# Reshaping a nanobody against a GYD domain-containing protein

The starting design is a nanobody with no reliably predicted seat on its target, a GYD domain-containing protein.

Starting design: EVQLVESGGGLVQPGRSLTLSCAASGFTIRYLATGWYRQAPGKQRELVAAIAALATRYADSVKGRFTISRDNAKNSIYLQMNSLRPEDTALYYCAADDYLAGVTYWGQGTQVTVSS

Target: MATANYWLSFMVATERSAAKGVESLRRQSIYAAVQVFDSGYWDETTSFILFEADDDIDVVGKAVVAGLDSDLDLLILRKVSSASARYWGKVTQPTSLGGYVANIARLR

This is the structural model for those sequences.
């Protein structure tokens, strides 16, 4: 089974989402997805998680954003051992982000 | 107040199928990692399958034979067990991890016995 180490960082807006619920529940959905991949993840800073998961970054990305609202929330996901990265959601400065994070692409 | 109630266990012959169900009450499973664990006599409890929205995970020993699914409207999870083997004999538990409350909820278990 091919796995990789990742980090993700997120911002969950305080606004309620009609489709996805209140902020605390949308935030919980990120941890729920990570827990399916890695019960031993690291999250001692706020809004940042280190974890192991499937080597396919697009599979991992779709899983961790499934409970979020793309009009309100955002998330950045990166493999630690490679140059693969994705961003998703309400990212207003993607060109600036791309200047710091090589090979970042929008998660489809 | 919080409950997980398993059902669908029983005695079956090798090669046959069973579907386990787990109904949750007192909380909404939509936002939680949920899954099935099993414990055979004299062994440690082991993860069988877990699900959260689009993420799934299976123990290597059941991959390709078991399928976990979730029905948010019924607040329930299911385990479809195909091609059952005597080694699958165990007490099967439903579990849900509530990250906000910092606790794991456990059901009472349903017995699955596979023998000829």
């Amino acid at each position: 089974m091919a796995t990789a180490n990742y980090w993700l960082s997120f911002m969950v807006a305080t606004e309620r989402s009609a489709a996805k619920g209140v902020e605390s529940l949308r935030r919980q959905s990120i941890y729920a997805a990570v827990q399916v991949f890695d019960s031993g993840y690291w999250d001692e800073t706020t809004s940042f998680i280190l974890f192991e998961a499937d080597d396919d970054i697009d599979v991992v990305g779709k899983a961790v954003v499934a409970g979020l609202d793309s009009d309100l929330d955002l998330l950045i996901l990166r493999k630690v051992s490679s140059a693969s990265a994705r961003y998703w959601g309400k990212v207003t400065q993607p060109t600036s982000l791309g200047g710091y994070v090589a090979n970042i692409a929008r998660l489809r | 107040e919080v409950q997980l109630v398993e059902s669908g266990g029983g005695l079956v012959q090798p090669g046959r199928s069973l579907t386990l169900s787990c109904a949750a009450s007192g909380f909404t499973i939509r936002y939680l990692a949920t899954g099935w664990y099993r414990q055979a006599p004299g062994k440690q409890r082991e993860l069988v399958a877990a699900i959260a929205a689009l993420a799934t995970r299976y123990a290597d020993s059941v991959k390709g034979r078991f399928t976990i699914s979730r029905d948010n409207a019924k607040n329930s999870i299911y385990l479809q067990m195909n091609s059952l083997r005597p080694e699958d004999t165990a007490l099967y538990y439903c579990a849900a991890d509530d990250y906000l409350a910092g606790v794991t909820y456990w059901g009472q278990g349903t017995q699955v016995t596979v023998s000829s």

All structures, and all gains or losses in binding, are computed rather than measured. Residues are numbered sequentially along each chain, not by an antibody scheme. Every substitution falls in the nanobody's binding loops, CDR1 to CDR3, and each variant is compared with the working design, the best so far.

## 1. Positions 99 and 100

Problem: Would the nanobody bind better or worse with asparagine in place of Tyr99 and tyrosine in place of Leu100?

Solution: Worse, by prediction. Shifting the aromatic ring along CDR3 yields no dependable pose, and the starting design stays.

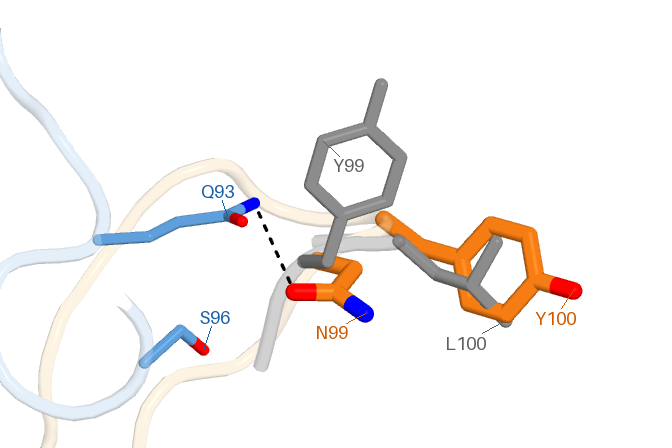
Asn99 and Tyr100 (orange) are overlaid with the old side chains (gray) near target Gln93 and Ser96 (blue). In every panel, a dashed line is a polar contact in that particular model; the text follows the consensus of the predictions, so the two can differ.

## 2. Positions 57 and 99

Problem: Is the variant with tryptophan in place of Arg57 and methionine in place of Tyr99 a poorer binder?

Solution: Yes, it is predicted to be poorer. CDR2 loses a positive charge and CDR3 a ring, with no trustworthy contacts to explain the decline.

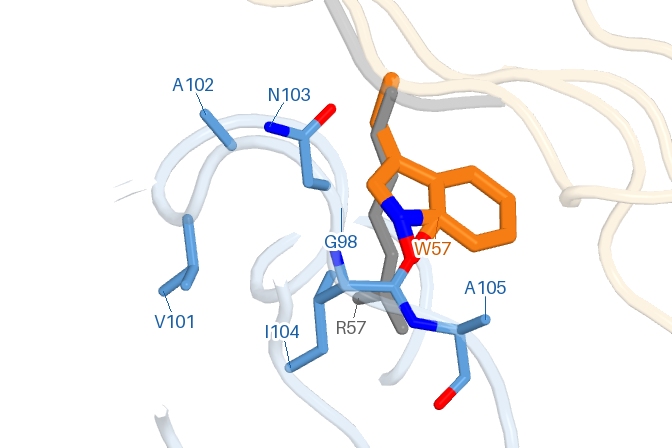
Trp57 is overlaid with Arg57 near target Val101 and Asn103.

## 3. Positions 32 and 98

Problem: With tryptophan in place of Leu32 and glutamine in place of Asp98, would the nanobody lose grip?

Solution: Yes, its modelled grip loosens. A bulkier CDR1 and a less acidic CDR3 leave its placement unresolved.

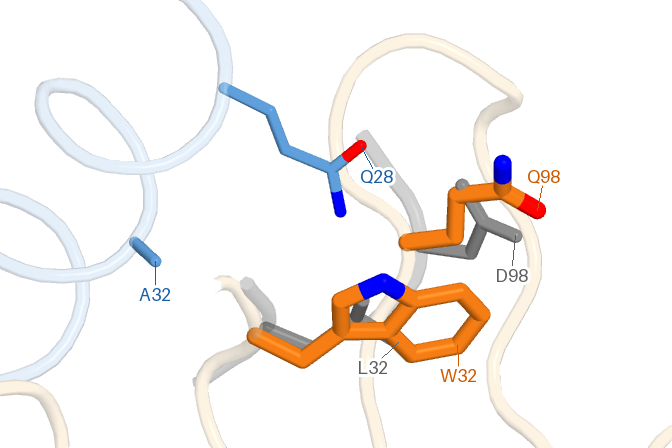
The Trp32 and Gln98 substitutions appear with target Gln28 and Ala32.

## 4. Positions 30 and 33

Problem: Would binding be better or worse with aspartate in place of Arg30 and threonine in place of Ala33?

Solution: Neither, it is expected to be similar. In CDR1, Thr33 rests against target Ala32 and Gln35, hydrogen bonding to Gln35 and the Ala32 backbone, while Asp30 finds no lasting partner. These contacts bring no clear advantage, so the pair is not kept.

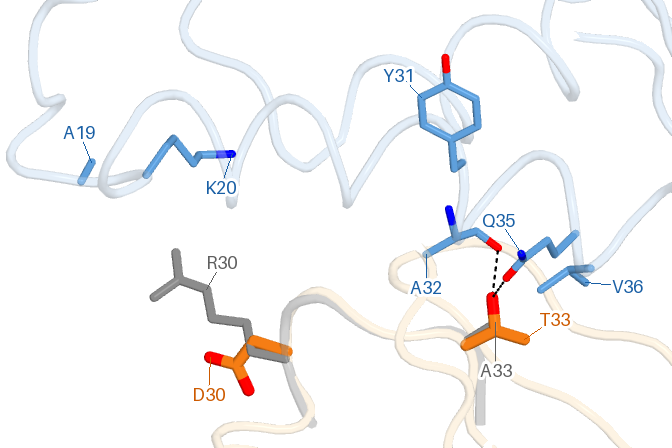
The Asp30 and Thr33 substitutions appear with target Lys20, Ala32 and Gln35.

## 5. Positions 51 and 52

Problem: Do glutamate in place of Ile51 and methionine in place of Ala52 make a poorer binder?

Solution: Yes, as computed. CDR2 gains a charge and a flexible hydrophobic chain, but no clear interface emerges.

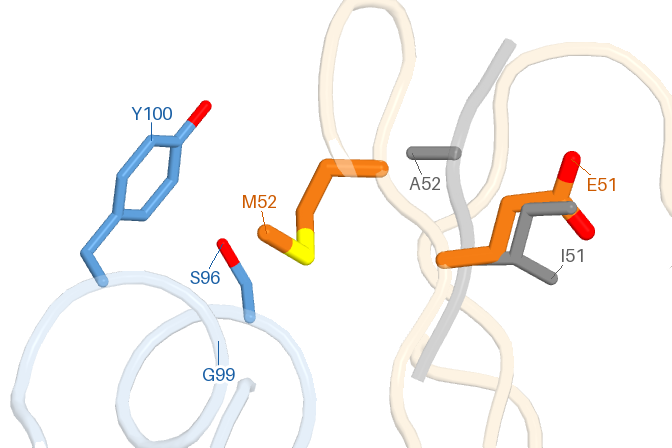
Glu51 and Met52 are overlaid with their predecessors near target Ser96 and Tyr100.

## 6. Positions 30 and 51

Problem: Would glutamate in place of Arg30 and tryptophan in place of Ile51 loosen the grip?

Solution: Yes, the predicted grip weakens. The variant reverses a CDR1 charge and enlarges a CDR2 side chain, and its uncertain pose leaves the cause open.

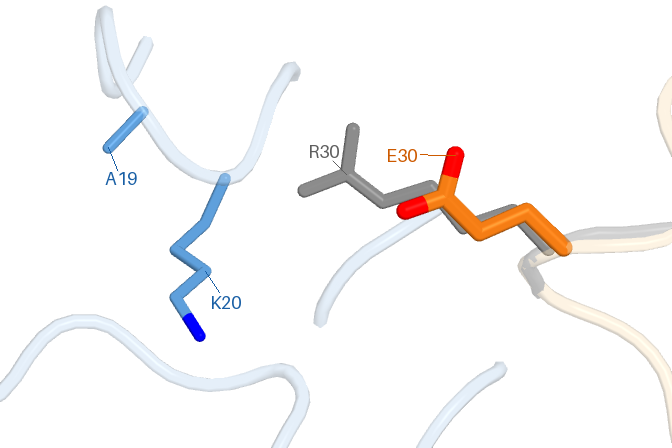
The Glu30 substitution appears with target Ala19 and Lys20.

## 7. Positions 31 and 33

Problem: Would binding improve or decline with lysine in place of Tyr31 and tyrosine in place of Ala33?

Solution: It is predicted to decline. CDR1 gains a positive charge and carries its ring further along, without settling on the target.

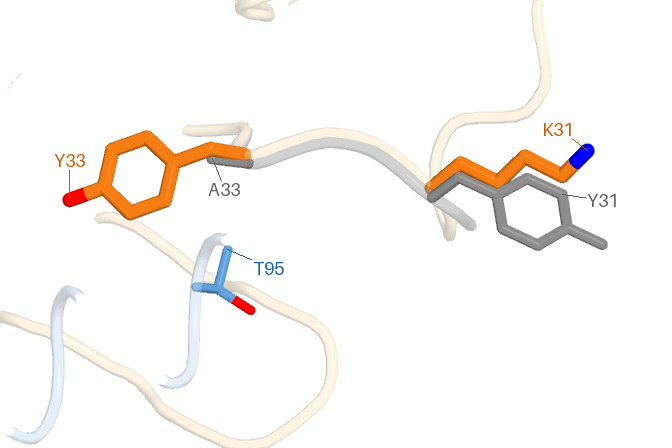
Lys31 and Tyr33 are overlaid with their predecessors near target Thr95.

## 8. Positions 30 and 55

Problem: Is the nanobody a poorer binder with valine in place of Arg30 and tyrosine in place of Ala55?

Solution: Yes, by prediction. Extra hydrophobic surface on CDR1 and CDR2 produces no convincing fit.

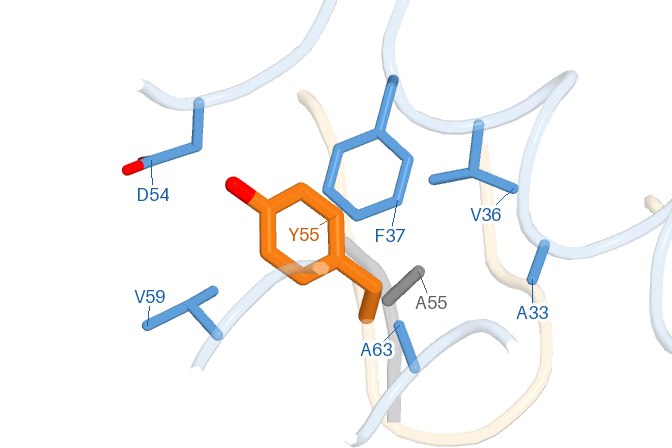
The Tyr55 substitution appears with target Val36, Phe37 and Val59.

## 9. Positions 53 and 54

Problem: With valine in place of Ala53 and glutamate in place of Leu54, would the grip slacken?

Solution: Yes, the computed grip slackens. CDR2 now holds a branched side chain beside an acid, and neither has dependable contacts.

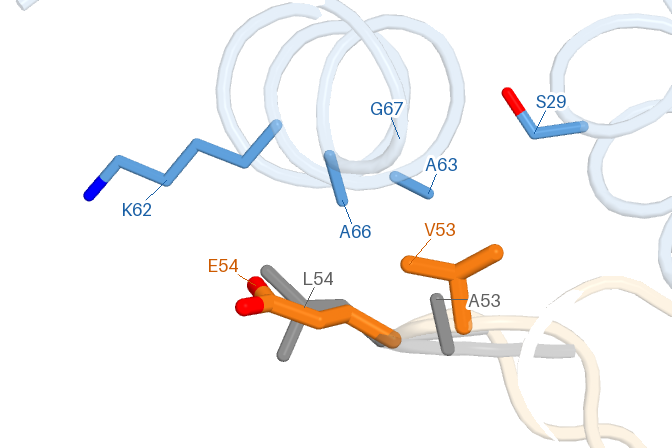
The Val53 and Glu54 substitutions appear with target Ser29, Lys62 and Ala63.

## 10. Positions 52 and 55

Problem: Would binding be better or worse with glutamine in place of Ala52 and isoleucine in place of Ala55?

Solution: Worse, as modelled. Two CDR2 methyl groups give way to larger chains, one polar and one hydrophobic, and the pose remains doubtful.

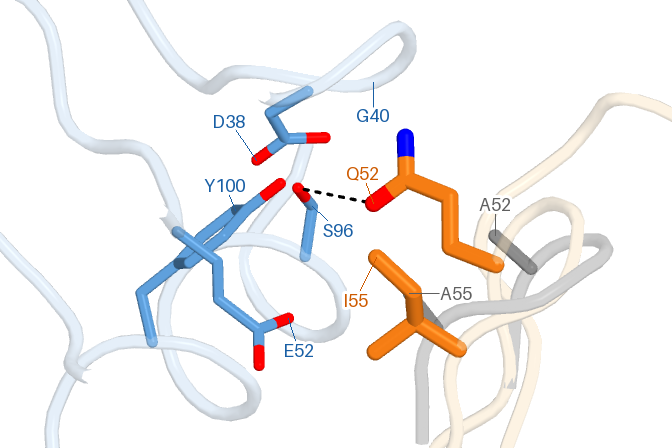
Gln52 and Ile55 are overlaid with their predecessors near target Asp38 and Tyr100.

## 11. Positions 57 and 100

Problem: Do asparagine in place of Arg57 and serine in place of Leu100 make a poorer binder?

Solution: Yes, poorer binding is expected. With these shorter polar residues in CDR2 and CDR3, no firm contacts appear to suggest why.

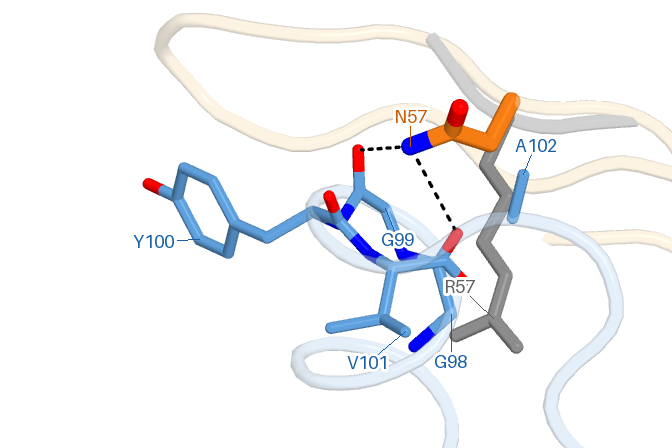
Asn57 is overlaid with Arg57 near target Tyr100 and Val101.

## 12. Positions 52 and 54

Problem: Would the nanobody lose grip with methionine in place of Ala52 and glutamate in place of Leu54?

Solution: Yes, its predicted grip loosens. Both CDR2 substitutions accompany earlier declines, and together they still give no defined interface.

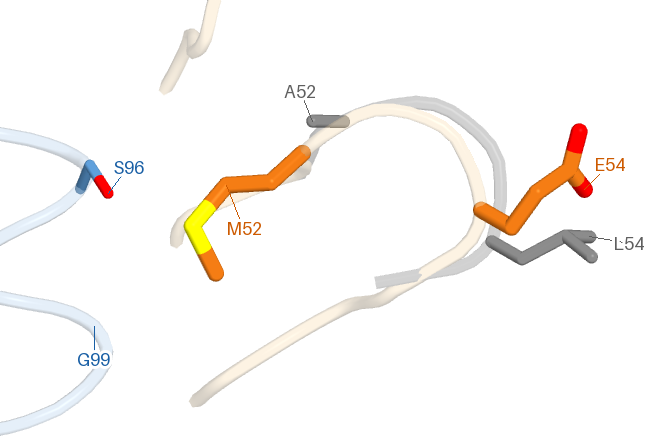
Met52 and Glu54 are overlaid with their predecessors near target Ser96 and Gly99.

## 13. Positions 52 and 57

Problem: Would binding be better or worse with phenylalanine in place of Ala52 and lysine in place of Arg57?

Solution: Far better, by prediction. CDR2 now settles on a target helix, with Phe52 against its Ser29, Ala32 and Ala33, and Lys57 against its Val36. The small serine and alanines probably leave room for a flat ring, while lysine's hydrocarbon stem suits valine. Neither substitution can be credited alone, and both enter the working design.

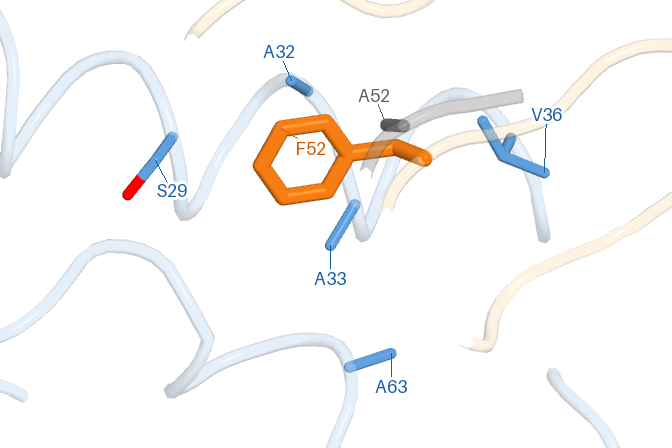
The Phe52 substitution appears with target Ser29, Ala32 and Ala33.

## 14. Positions 52 and 100

Problem: Do tryptophan in place of Phe52 and histidine in place of Leu100 make a poorer binder than the working design?

Solution: Yes, far poorer as computed, and the pose becomes unreliable. Tryptophan may be too large for the patch Phe52 covers. In CDR3, Leu100 had nestled against target Ser24 and Gln28, with a backbone hydrogen bond to the latter, and polar histidine may fit there less well.

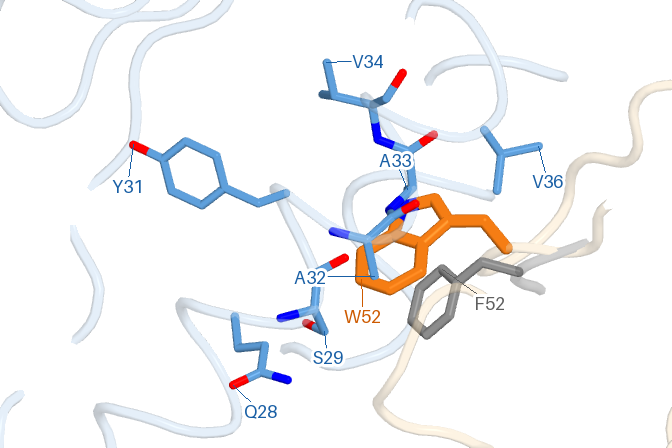
Trp52 is overlaid with Phe52 near target Ser29, Ala32 and Ala33.

## 15. Positions 33 and 51

Problem: Would leucine in place of Ala33 and methionine in place of Ile51 loosen the grip?

Solution: Yes, the modelled grip loosens greatly, and no secure pose remains. In the working design, CDR1's Ala33 sits against target Ala32 and Gln35, whereas CDR2's Ile51 only grazes target Val36. Leucine may crowd the helix, though methionine could also unsettle CDR2.

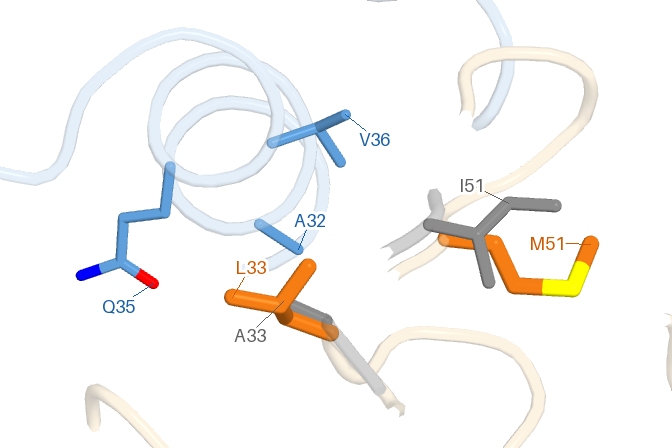
The Leu33 and Met51 substitutions appear with target Ala32, Gln35 and Val36.

## 16. Positions 54 and 97

Problem: Would binding be better or worse with threonine in place of Leu54 and serine in place of Asp97?

Solution: Better, by prediction, and both are kept. In CDR2, Leu54 had leaned on target Lys62, while Thr54 merely brushes target Val59, Lys62 and Ala63. In CDR3, Ser97 retains aspartate's hydrogen bond to target Gln35 but loses its packing, and nearby Tyr99 gains a backbone hydrogen bond to target Gln28. The smaller side chains may let the loops seat more comfortably, though their effects cannot be separated.

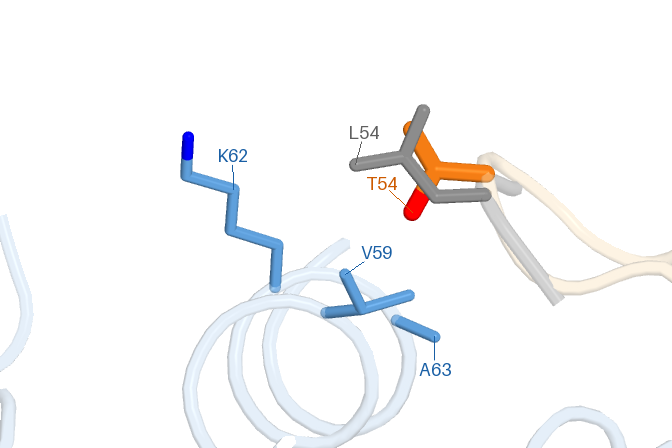
The Thr54 substitution appears with target Val59, Lys62 and Ala63.

## What the target wants

The best design carries Phe52, Thr54, Lys57 and Ser97. It is predicted to bind far better than the start, with moderate confidence in its interface.

Final design: EVQLVESGGGLVQPGRSLTLSCAASGFTIRYLATGWYRQAPGKQRELVAAIFATATKYADSVKGRFTISRDNAKNSIYLQMNSLRPEDTALYYCAASDYLAGVTYWGQGTQVTVSS

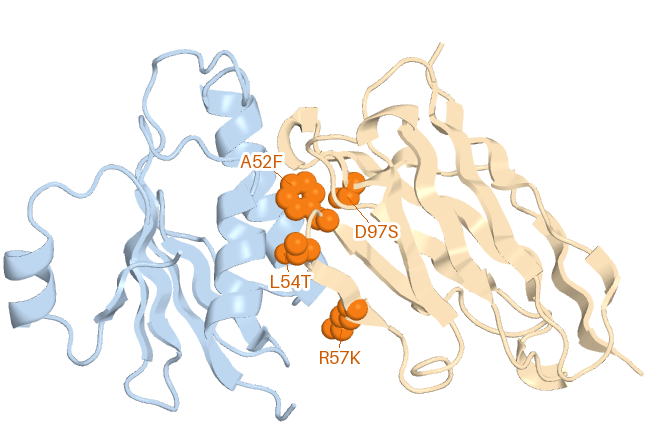
The final complex shows the target in pale blue, the nanobody in pale orange and the substituted side chains as orange spheres.

The predictions favor covering the target's helical face from Ser24 to Phe37. For packing, they favor phenylalanine at binder position 52 over target Ser29, Ala32 and Ala33, together with lysine at 57, which lies along target Val36 and hydrogen bonds to the Phe37 backbone. Binder Ala50 and Ala55 also meet that valine.

The target's polar residues are matched by hydrogen bonds: Gln35 with binder Ser97, Asp43 with binder Tyr99, and Gln28 with the backbone of binder Tyr99 and Leu100. Binder Arg30 and Tyr31 bond to the target backbone at Ala19 and Lys20.

Because all substitutions come in pairs, cautions about single positions are tentative. The predictions favor keeping Ile51, a small residue at 33 and a compact, neutral one at 54. They lean against leucine or tyrosine at 33, glutamate at 54, methionine, glutamine or tryptophan at 52, and replacing Tyr99 or Leu100.